Designing an antibody Fv against a bacterial 4Fe-4S ferredoxin

This site on a bacterial 4Fe-4S ferredoxin posed a mixed chemical problem: a binder had to cover aromatic and aliphatic side chains while accommodating the charges and backbone groups around them. All structures and binding outcomes here were predicted by computation rather than measured.

Target sequence: MDYEDIKIPRGKVSIIEDRCKGCSFCVEYCPRNVLEMSEYFNKKGYHIPYIKNPGDCVNCNFCEVICPEFAIYIEKLEE

Starting Fv: VH: QVQLVQSGAEVKKPGSSVKVSCKASGGTSSKYFIHWVRQAPGQGLEWIGRIVPVLGITNYNQKFKGRATITADKSTSTAYMELSSLRSEDTAVYYCARQEIKDEGSIGYWGQGTLVTVSS VL: QIQLTQSPSSLSASVGDRVTITCSASSSGYNLYWYQQKPGKAPKAWIYYASNLQSGVPSRFSGSGSGTDYTLTISSLQPEDFATYYCQQDYDRYVTFGGGTKVEIK

Backbone model:
């Protein structure tokens, strides 16, 4: 990783693991590729996403809007 | 280039319902939201709700919950907004608007608007 | 649900003037957007993420702010800038527009 790949995120993505049912919509609807589906199973047997590129988050809330299980949310990070 | 074409103006009686259509043409993205926004004469913009057409997921302004129903038909690229129990204060221009999933994140494509007049 | 308060509600200014419009949120929300609307027309996306100009927007426009307080500035007002400007912000899963600021050219 070179210095130019380090970014200050504008939002912090959080996942409520046991609500997630592995639909991958949040990964697909992220315009910045912040998220990726993991190999990890939650307690209910679903694959969940993880934050792959936290520095790329622009606080757009698209992942939150499209999650049918309310399993993902964003907290705004100022400057 | 995305173009949104809305159904024509309507005159309705109080207590009735109206259903406005919004047909998209052009565009290559499959990932977008459709919003419905209204504007009463001389007033500002008021958000009614949105739908994720591919997924059927909706969110509504609490003010319109119970009266507004937003639907979409992906096969015809058409979204609908139905408003029931109409009152005179529902007289407004109703816009559909498309927000594509990309960096800008703004609601970038707007229909021409549909005037709905509610009068006795 | 967030309230967005725009100030002023209207203004008149001369060509060449610097114009500043404010948008204040009742609580911190997601990204802030600006829209331009001319009479009889649908709104146009104008500024996204508080400070980035949409394609085709003249460089005399700028946006700034963070948290709950945002501004749109026109550095040298032109006749074609006559319009109403709206801020918009999401909070949770709801969308809110400000009340608008009408800009009139003397």
């Amino acid at each position: 990783m070179d210095y130019e790949d380090i970014k200050i995120p504008r939002g912090k993505v959080s996942i409520i693991e046991d609500r997630c049912k592995g639909c991958s919509f949040c990964v697909e609807y992220c315009p910045r590729n912040v998220l990726e589906m993991s190999e990890y199973f939650n307690k209910k047997g679903y694959h969940i996403p993880y934050i792959k590129n936290p520095g790329d988050c622009v606080n757009c809330n698209f992942c939150e809007v499209i999650c049918p299980e309310f399993a993902i949310y964003i907290e705004k990070l100022e400057e | 280039q995305v173009q949104l074409v809305q159904s024509g103006a309507e005159v309705k009686k109080p207590g009735s319902s109206v259903k406005v259509s919004c047909k998209a043409s052009g565009g290559t993205s499959s990932k977008y939201f459709i919003h419905w926004v209204r504007q009463a004469p001389g007033q500002g913009l008021e958000w009614i709700g949105r739908i994720v057409p591919v997924l059927g997921i909706t969110n509504y302004n609490q003010k319109f919950k119970g009266r507004a129903t937003i639907t979409a038909d992906k096969s015809t690229s058409t979204a609908y907004m139905e408003l029931s129990s109409l009152r005179s204060e529902d007289t407004a221009v109703y816009y559909c608007a498309r927000q594509e999933i990309k960096d800008e994140g703004s609601i970038g494509y707007w229909g021409q608007g549909t005037l709905v007049t509610v009068s006795s | 649900q967030i309230q967005l308060t725009q100030s002023p509600s209207s203004l008149s200014a001369s060509v060449g003037d610097r114009v500043t419009i404010t948008c204040s949120a009742s609580s911190s929300g997601y990204n802030l957007y600006w829209y331009q609307q001319k009479p009889g027309k649908a709104p146009k996306a104008w500024i996204y993420y508080a400070s980035n100009l949409q394609s085709g927007v003249p460089s005399r426009f700028s946006g700034s702010g963070s948290g709950t307080d945002y501004t749109l500035t026109i550095s040298s007002l032109q006749p074609e800038d006559f319009a109403t400007y709206y801020c918009q912000q999401d909070y949770d899963r709801y969308v809110t527009f400000g009340g608008g600021t009408k800009v009139e050219i003397k």

HC and LC mark the antibody's heavy and light chains, each numbered sequentially. Residues without a prefix belong to the target.

In round 1, the binder bearing HC K31S was predicted to underperform the parent sequence, the best design so far. The CDR-H1 lysine had lain against E28 and Y29 and hydrogen-bonded to the E28 backbone. Serine bonded to the Y29 backbone and met F62, but the binder shifted and lost packing elsewhere on Y29, F62 and V65. The longer side chain may have steadied its orientation, and lysine stayed.

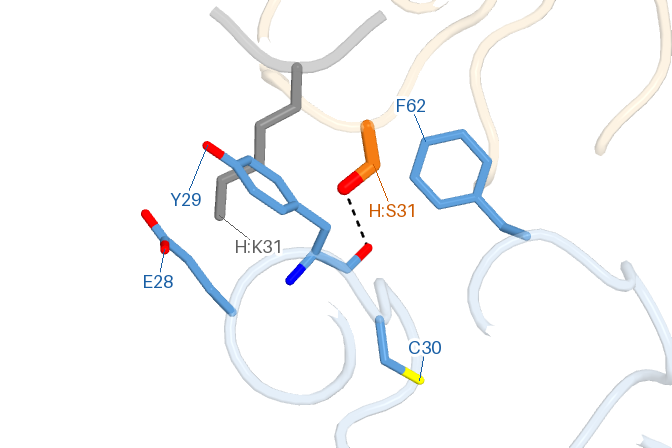
HC K31S near E28, Y29 and F62, with the old side chain gray, the new one orange and target residues blue. Each close-up shows one of several predicted models, with close polar atoms joined by dashes; the text follows the consensus of the predictions, so the two can differ.

Round 2 introduced HC F33N and HC G105R, which left predicted binding far below that of the parent sequence. The CDR-H1 phenylalanine had covered F62 and V65, while the CDR-H3 glycine grazed F62. The variant could not be placed reliably. Lost hydrophobic cover or crowding by arginine could have been responsible, and both changes were dropped.

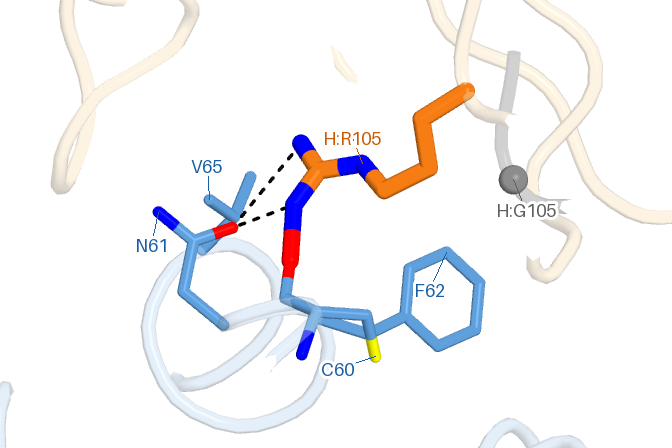
HC G105R near N61, F62 and V65.

HC K31W with HC I101W, in round 3, was a large predicted impairment. Both original residues had touched Y29, and the CDR-H3 isoleucine also reached F62. No dependable complex emerged, perhaps because there was too little room for two indole rings. Neither was kept.

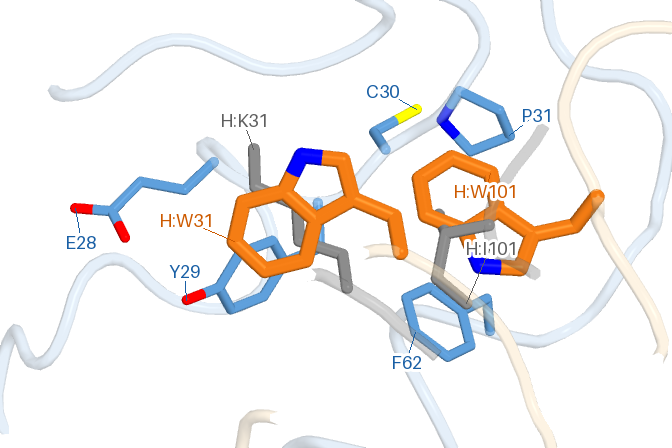
HC K31W and HC I101W near E28, Y29 and F62.

In round 4, the binder bearing HC F33Y and LC D92N fell far short of the parent sequence in the prediction and was discarded. Asparagine would have removed a CDR-L3 negative charge near E64, while tyrosine added a hydroxyl to the ring against F62 and V65. Burying that hydroxyl might have been costly, but the binding geometry was uncertain and neither change was tested alone.

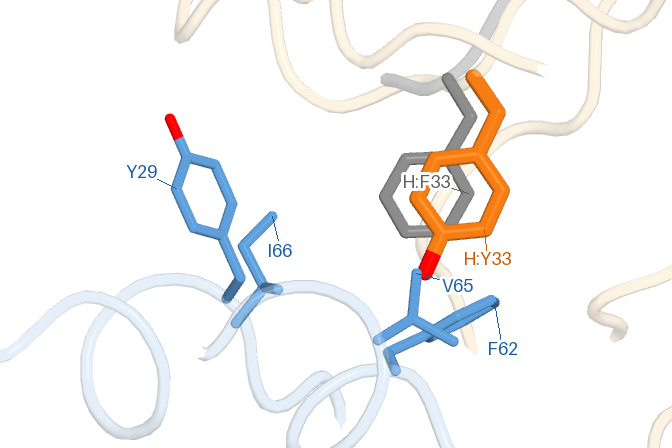
HC F33Y near Y29, F62, V65 and I66.

Round 5 introduced HC S30N and HC D103Y, which together improved predicted binding. HC position 30 only brushed Y29, before and after. In CDR-H3, tyrosine gave up aspartate's salt bridge to R32 but rested against both R32 and V58, suggesting that broad packing could outweigh charge pairing there. Both changes entered the parent sequence.

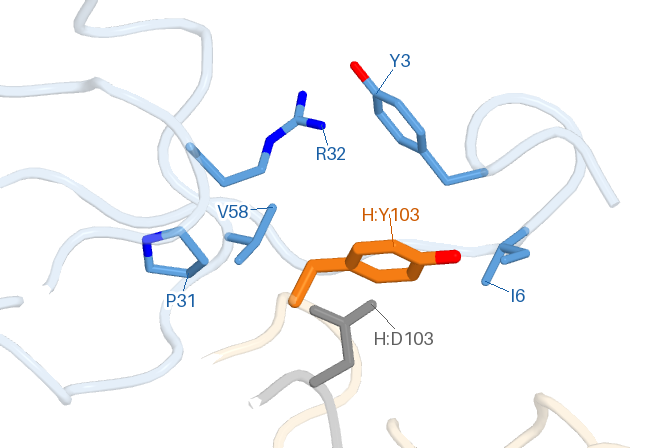
HC D103Y near P31, R32 and V58.

HC I101Y with LC Y49M, in round 6, was a large computed setback. The new tyrosine retained Y29 and F62 and added I66, while the CDR-L2 methionine traded P9 for R10 and V58. Light-chain hydrogen bonds to N59 and the K7 backbone disappeared, possibly costing more than the new packing supplied. The pair was rejected.

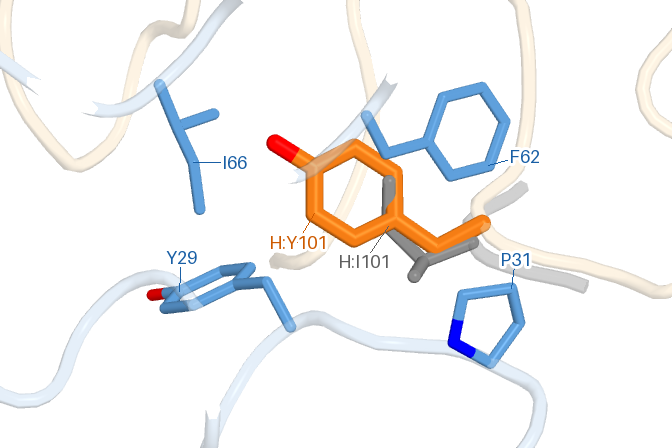
HC I101Y near Y29, F62 and I66.

In round 7, the binder bearing HC N59P and LC Y49K was predicted to do far worse than the parent sequence. The CDR-H2 asparagine had scarcely reached V65, and the tyrosine had leaned on P9. With no trustworthy placement, the cause remained open: proline could have strained the backbone, or lysine could have put a charge against nonpolar surface. Neither was retained.

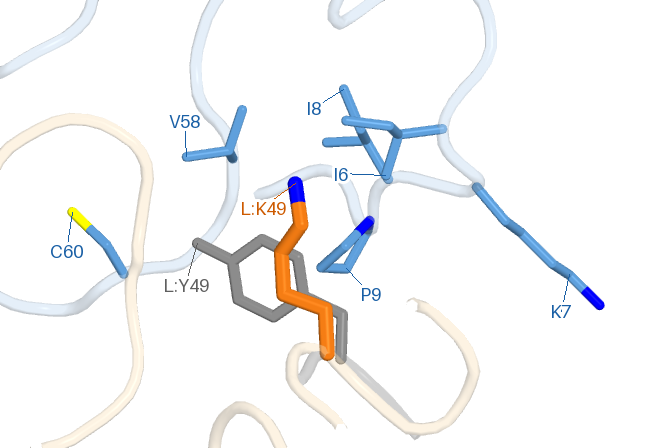
LC Y49K laid onto the earlier design's pose, near I8, P9 and V58.

Round 8 introduced LC Y94T, which outperformed the parent sequence in modelled binding and was carried forward. Neither residue at this CDR-L3 position made lasting contact with the target. In CDR-L1, however, the LC G29 backbone gained a hydrogen bond to N59, and LC N31 bonded to the V58 backbone and settled against N59. The smaller side chain may have helped that neighboring loop seat itself.

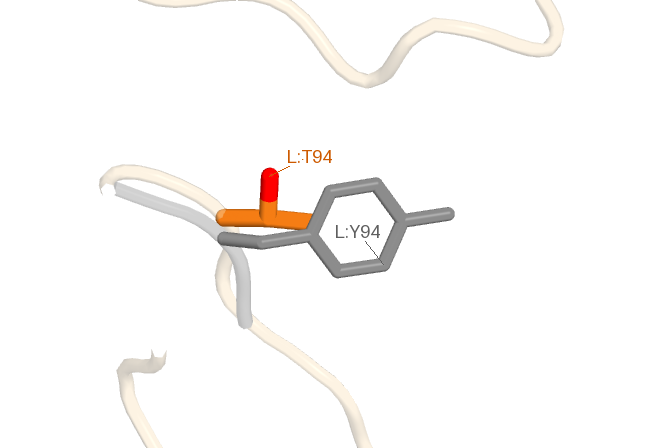
LC Y94T, with no target residue close enough to be drawn.

HC F33P with HC I101V, in round 9, was a severe predicted impairment and was set aside. Phenylalanine had contacted F62 and V65, and isoleucine Y29, P31 and F62. The variant had no well-defined binding arrangement. Both replacements offered less hydrophobic surface, and proline might also have distorted CDR-H1.

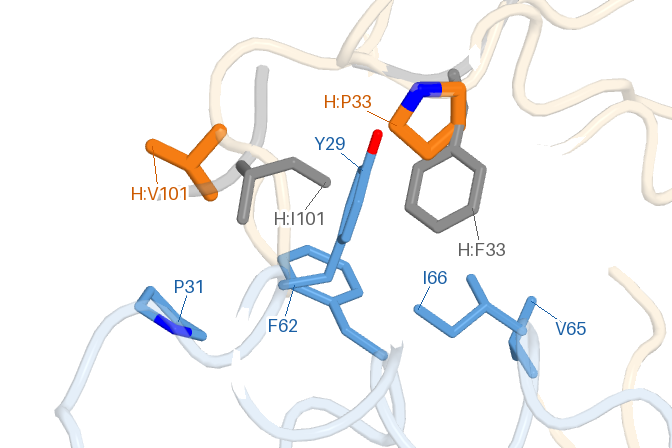
HC F33P and HC I101V laid onto the earlier design's pose, near Y29, P31, F62 and V65.

In round 10, the binder bearing HC K102W and LC Y30N greatly underperformed the parent sequence in the prediction. Lysine had skimmed P31 and F62, and tyrosine N59, N61 and K76, whereas neither replacement held a steady contact. Other CDR-H3 residues lost packing on F62, P31 and R32, so the damage may have been indirect. Both changes were dropped.

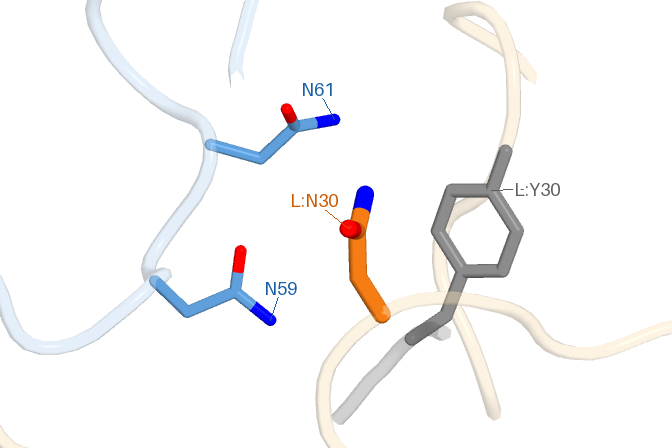
LC Y30N near N59 and N61.

Round 11 introduced LC L32S and LC D90N, which roughly matched the parent sequence in predicted binding. LC position 32 had no persistent target contact in either form. LC position 90 lost its backbone hydrogen bond to N61, but LC D92 gained one, perhaps compensating. The parent sequence stayed as it was.

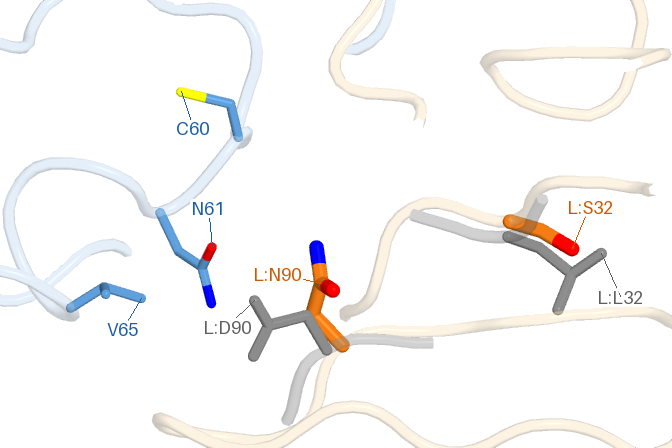
LC L32S and LC D90N near C60, N61 and V65.

LC Y49F with LC D90N, in round 12, was a predicted improvement, and both were adopted. Phenylalanine kept tyrosine's contacts with I8, P9 and V58, a nonpolar patch with little apparent need for a hydroxyl. LC position 90 again lost its bond to N61, while HC F33 gained contact with Y29. The tie in round 11 pointed toward LC Y49F as the useful change, but LC L32S could have masked a benefit from LC D90N.

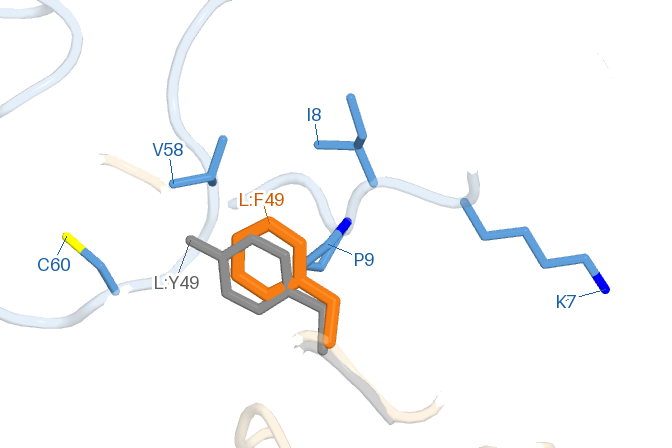
LC Y49F near I8, P9 and V58.

In round 13, the binder bearing HC Y103D was computed to be far worse than the parent sequence. Tyrosine had lain against R32, but the restored aspartate only grazed P31 and R32 and did not recover its salt bridge. This lone reversal supported the tyrosine's role in round 5, probably through its broad contact with arginine. Tyrosine stayed.

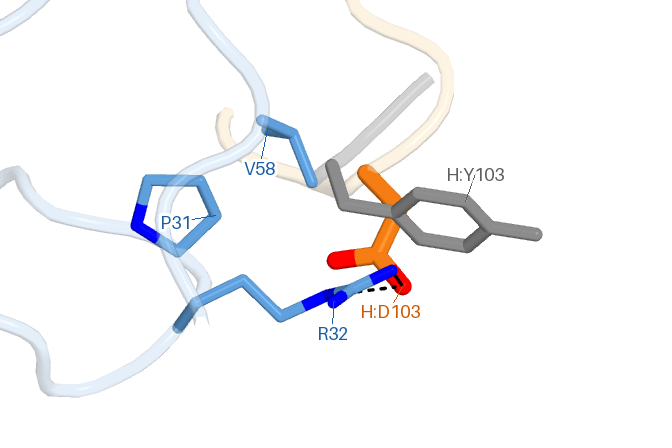
HC Y103D near P31, R32 and V58.

Round 14 introduced HC I57L, which was predicted to bind about as well as the parent sequence and was not adopted. This CDR-H2 position switched its contact from F25 to P68, and HC L55 lost Y29. Either aliphatic side chain apparently found adequate nonpolar surface.

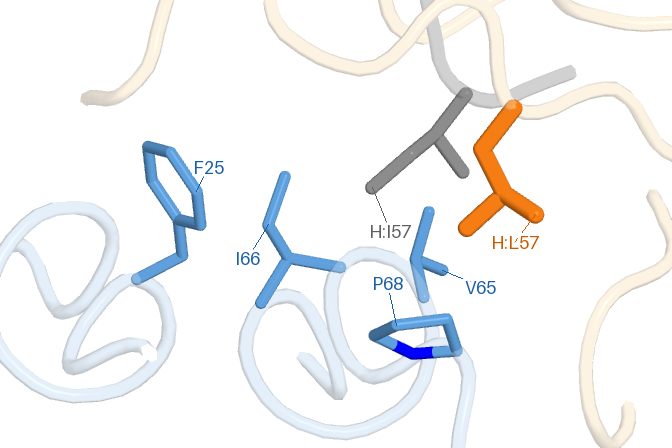
HC I57L near F25, I66 and P68.

HC Q99W, in round 15, was a large predicted impairment and was rejected. Tryptophan met F62 as glutamine had, but HC Y103 lost R32, while HC E104 formed a salt bridge to it and touched P31 and V58. The bulky ring probably rearranged CDR-H3, and the new charge pair did not appear to compensate.

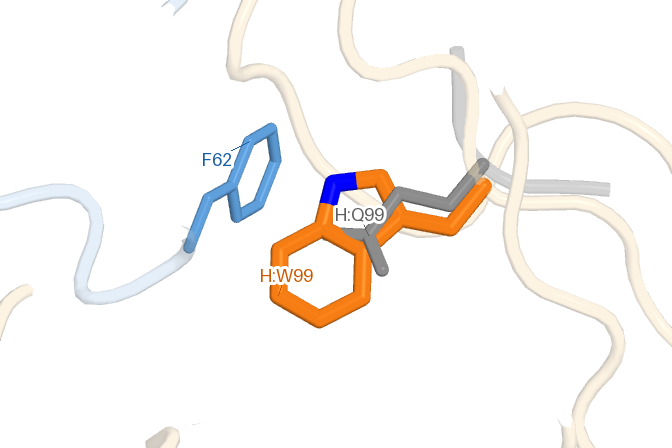
HC Q99W beside F62.

The best design came from round 12 and combined HC S30N and HC D103Y with LC Y49F, LC D90N and LC Y94T. It was predicted to bind far better than the start, with a confidently modelled interface.

Final Fv: VH: QVQLVQSGAEVKKPGSSVKVSCKASGGTSNKYFIHWVRQAPGQGLEWIGRIVPVLGITNYNQKFKGRATITADKSTSTAYMELSSLRSEDTAVYYCARQEIKYEGSIGYWGQGTLVTVSS VL: QIQLTQSPSSLSASVGDRVTITCSASSSGYNLYWYQQKPGKAPKAWIYFASNLQSGVPSRFSGSGSGTDYTLTISSLQPEDFATYYCQQNYDRTVTFGGGTKVEIK

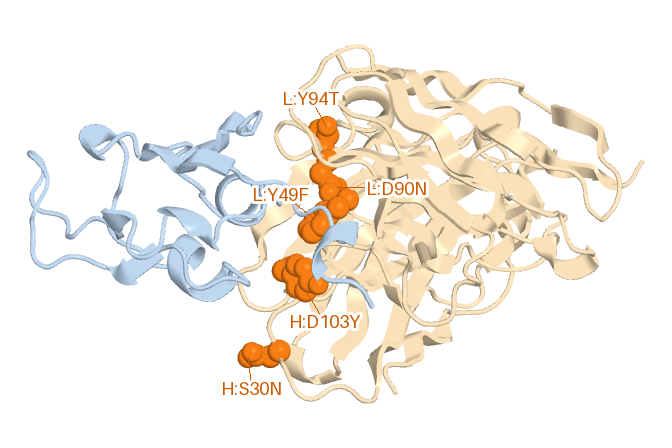
The final complex, with the target pale blue, the binder pale orange and side chains that differ from the start as orange spheres.

The predictions favored hydrophobic cover over F25, Y29, F62, V65 and I66, supplied by aromatic HC F33 and aliphatic HC V52, HC L55, HC I57 and HC I101. They preferred lysine to serine at HC 31, glutamine to tryptophan at HC 99, and tyrosine to aspartate at HC 103, facing R32. The favored light chain set a nonpolar ring, LC F49, against I8, P9 and V58, and hydrogen-bonded to the target backbone through LC N31, LC N52 and LC R93. Away from direct contact, threonine was preferred to tyrosine at LC 94.

The predictions argued against adding bulk at HC 99 or trading the aromatic contact with R32 for a salt bridge. Every variant that altered HC F33 or HC I101, or removed the ring at LC 49, also fared far worse, although each carried a second change that could have shared the blame.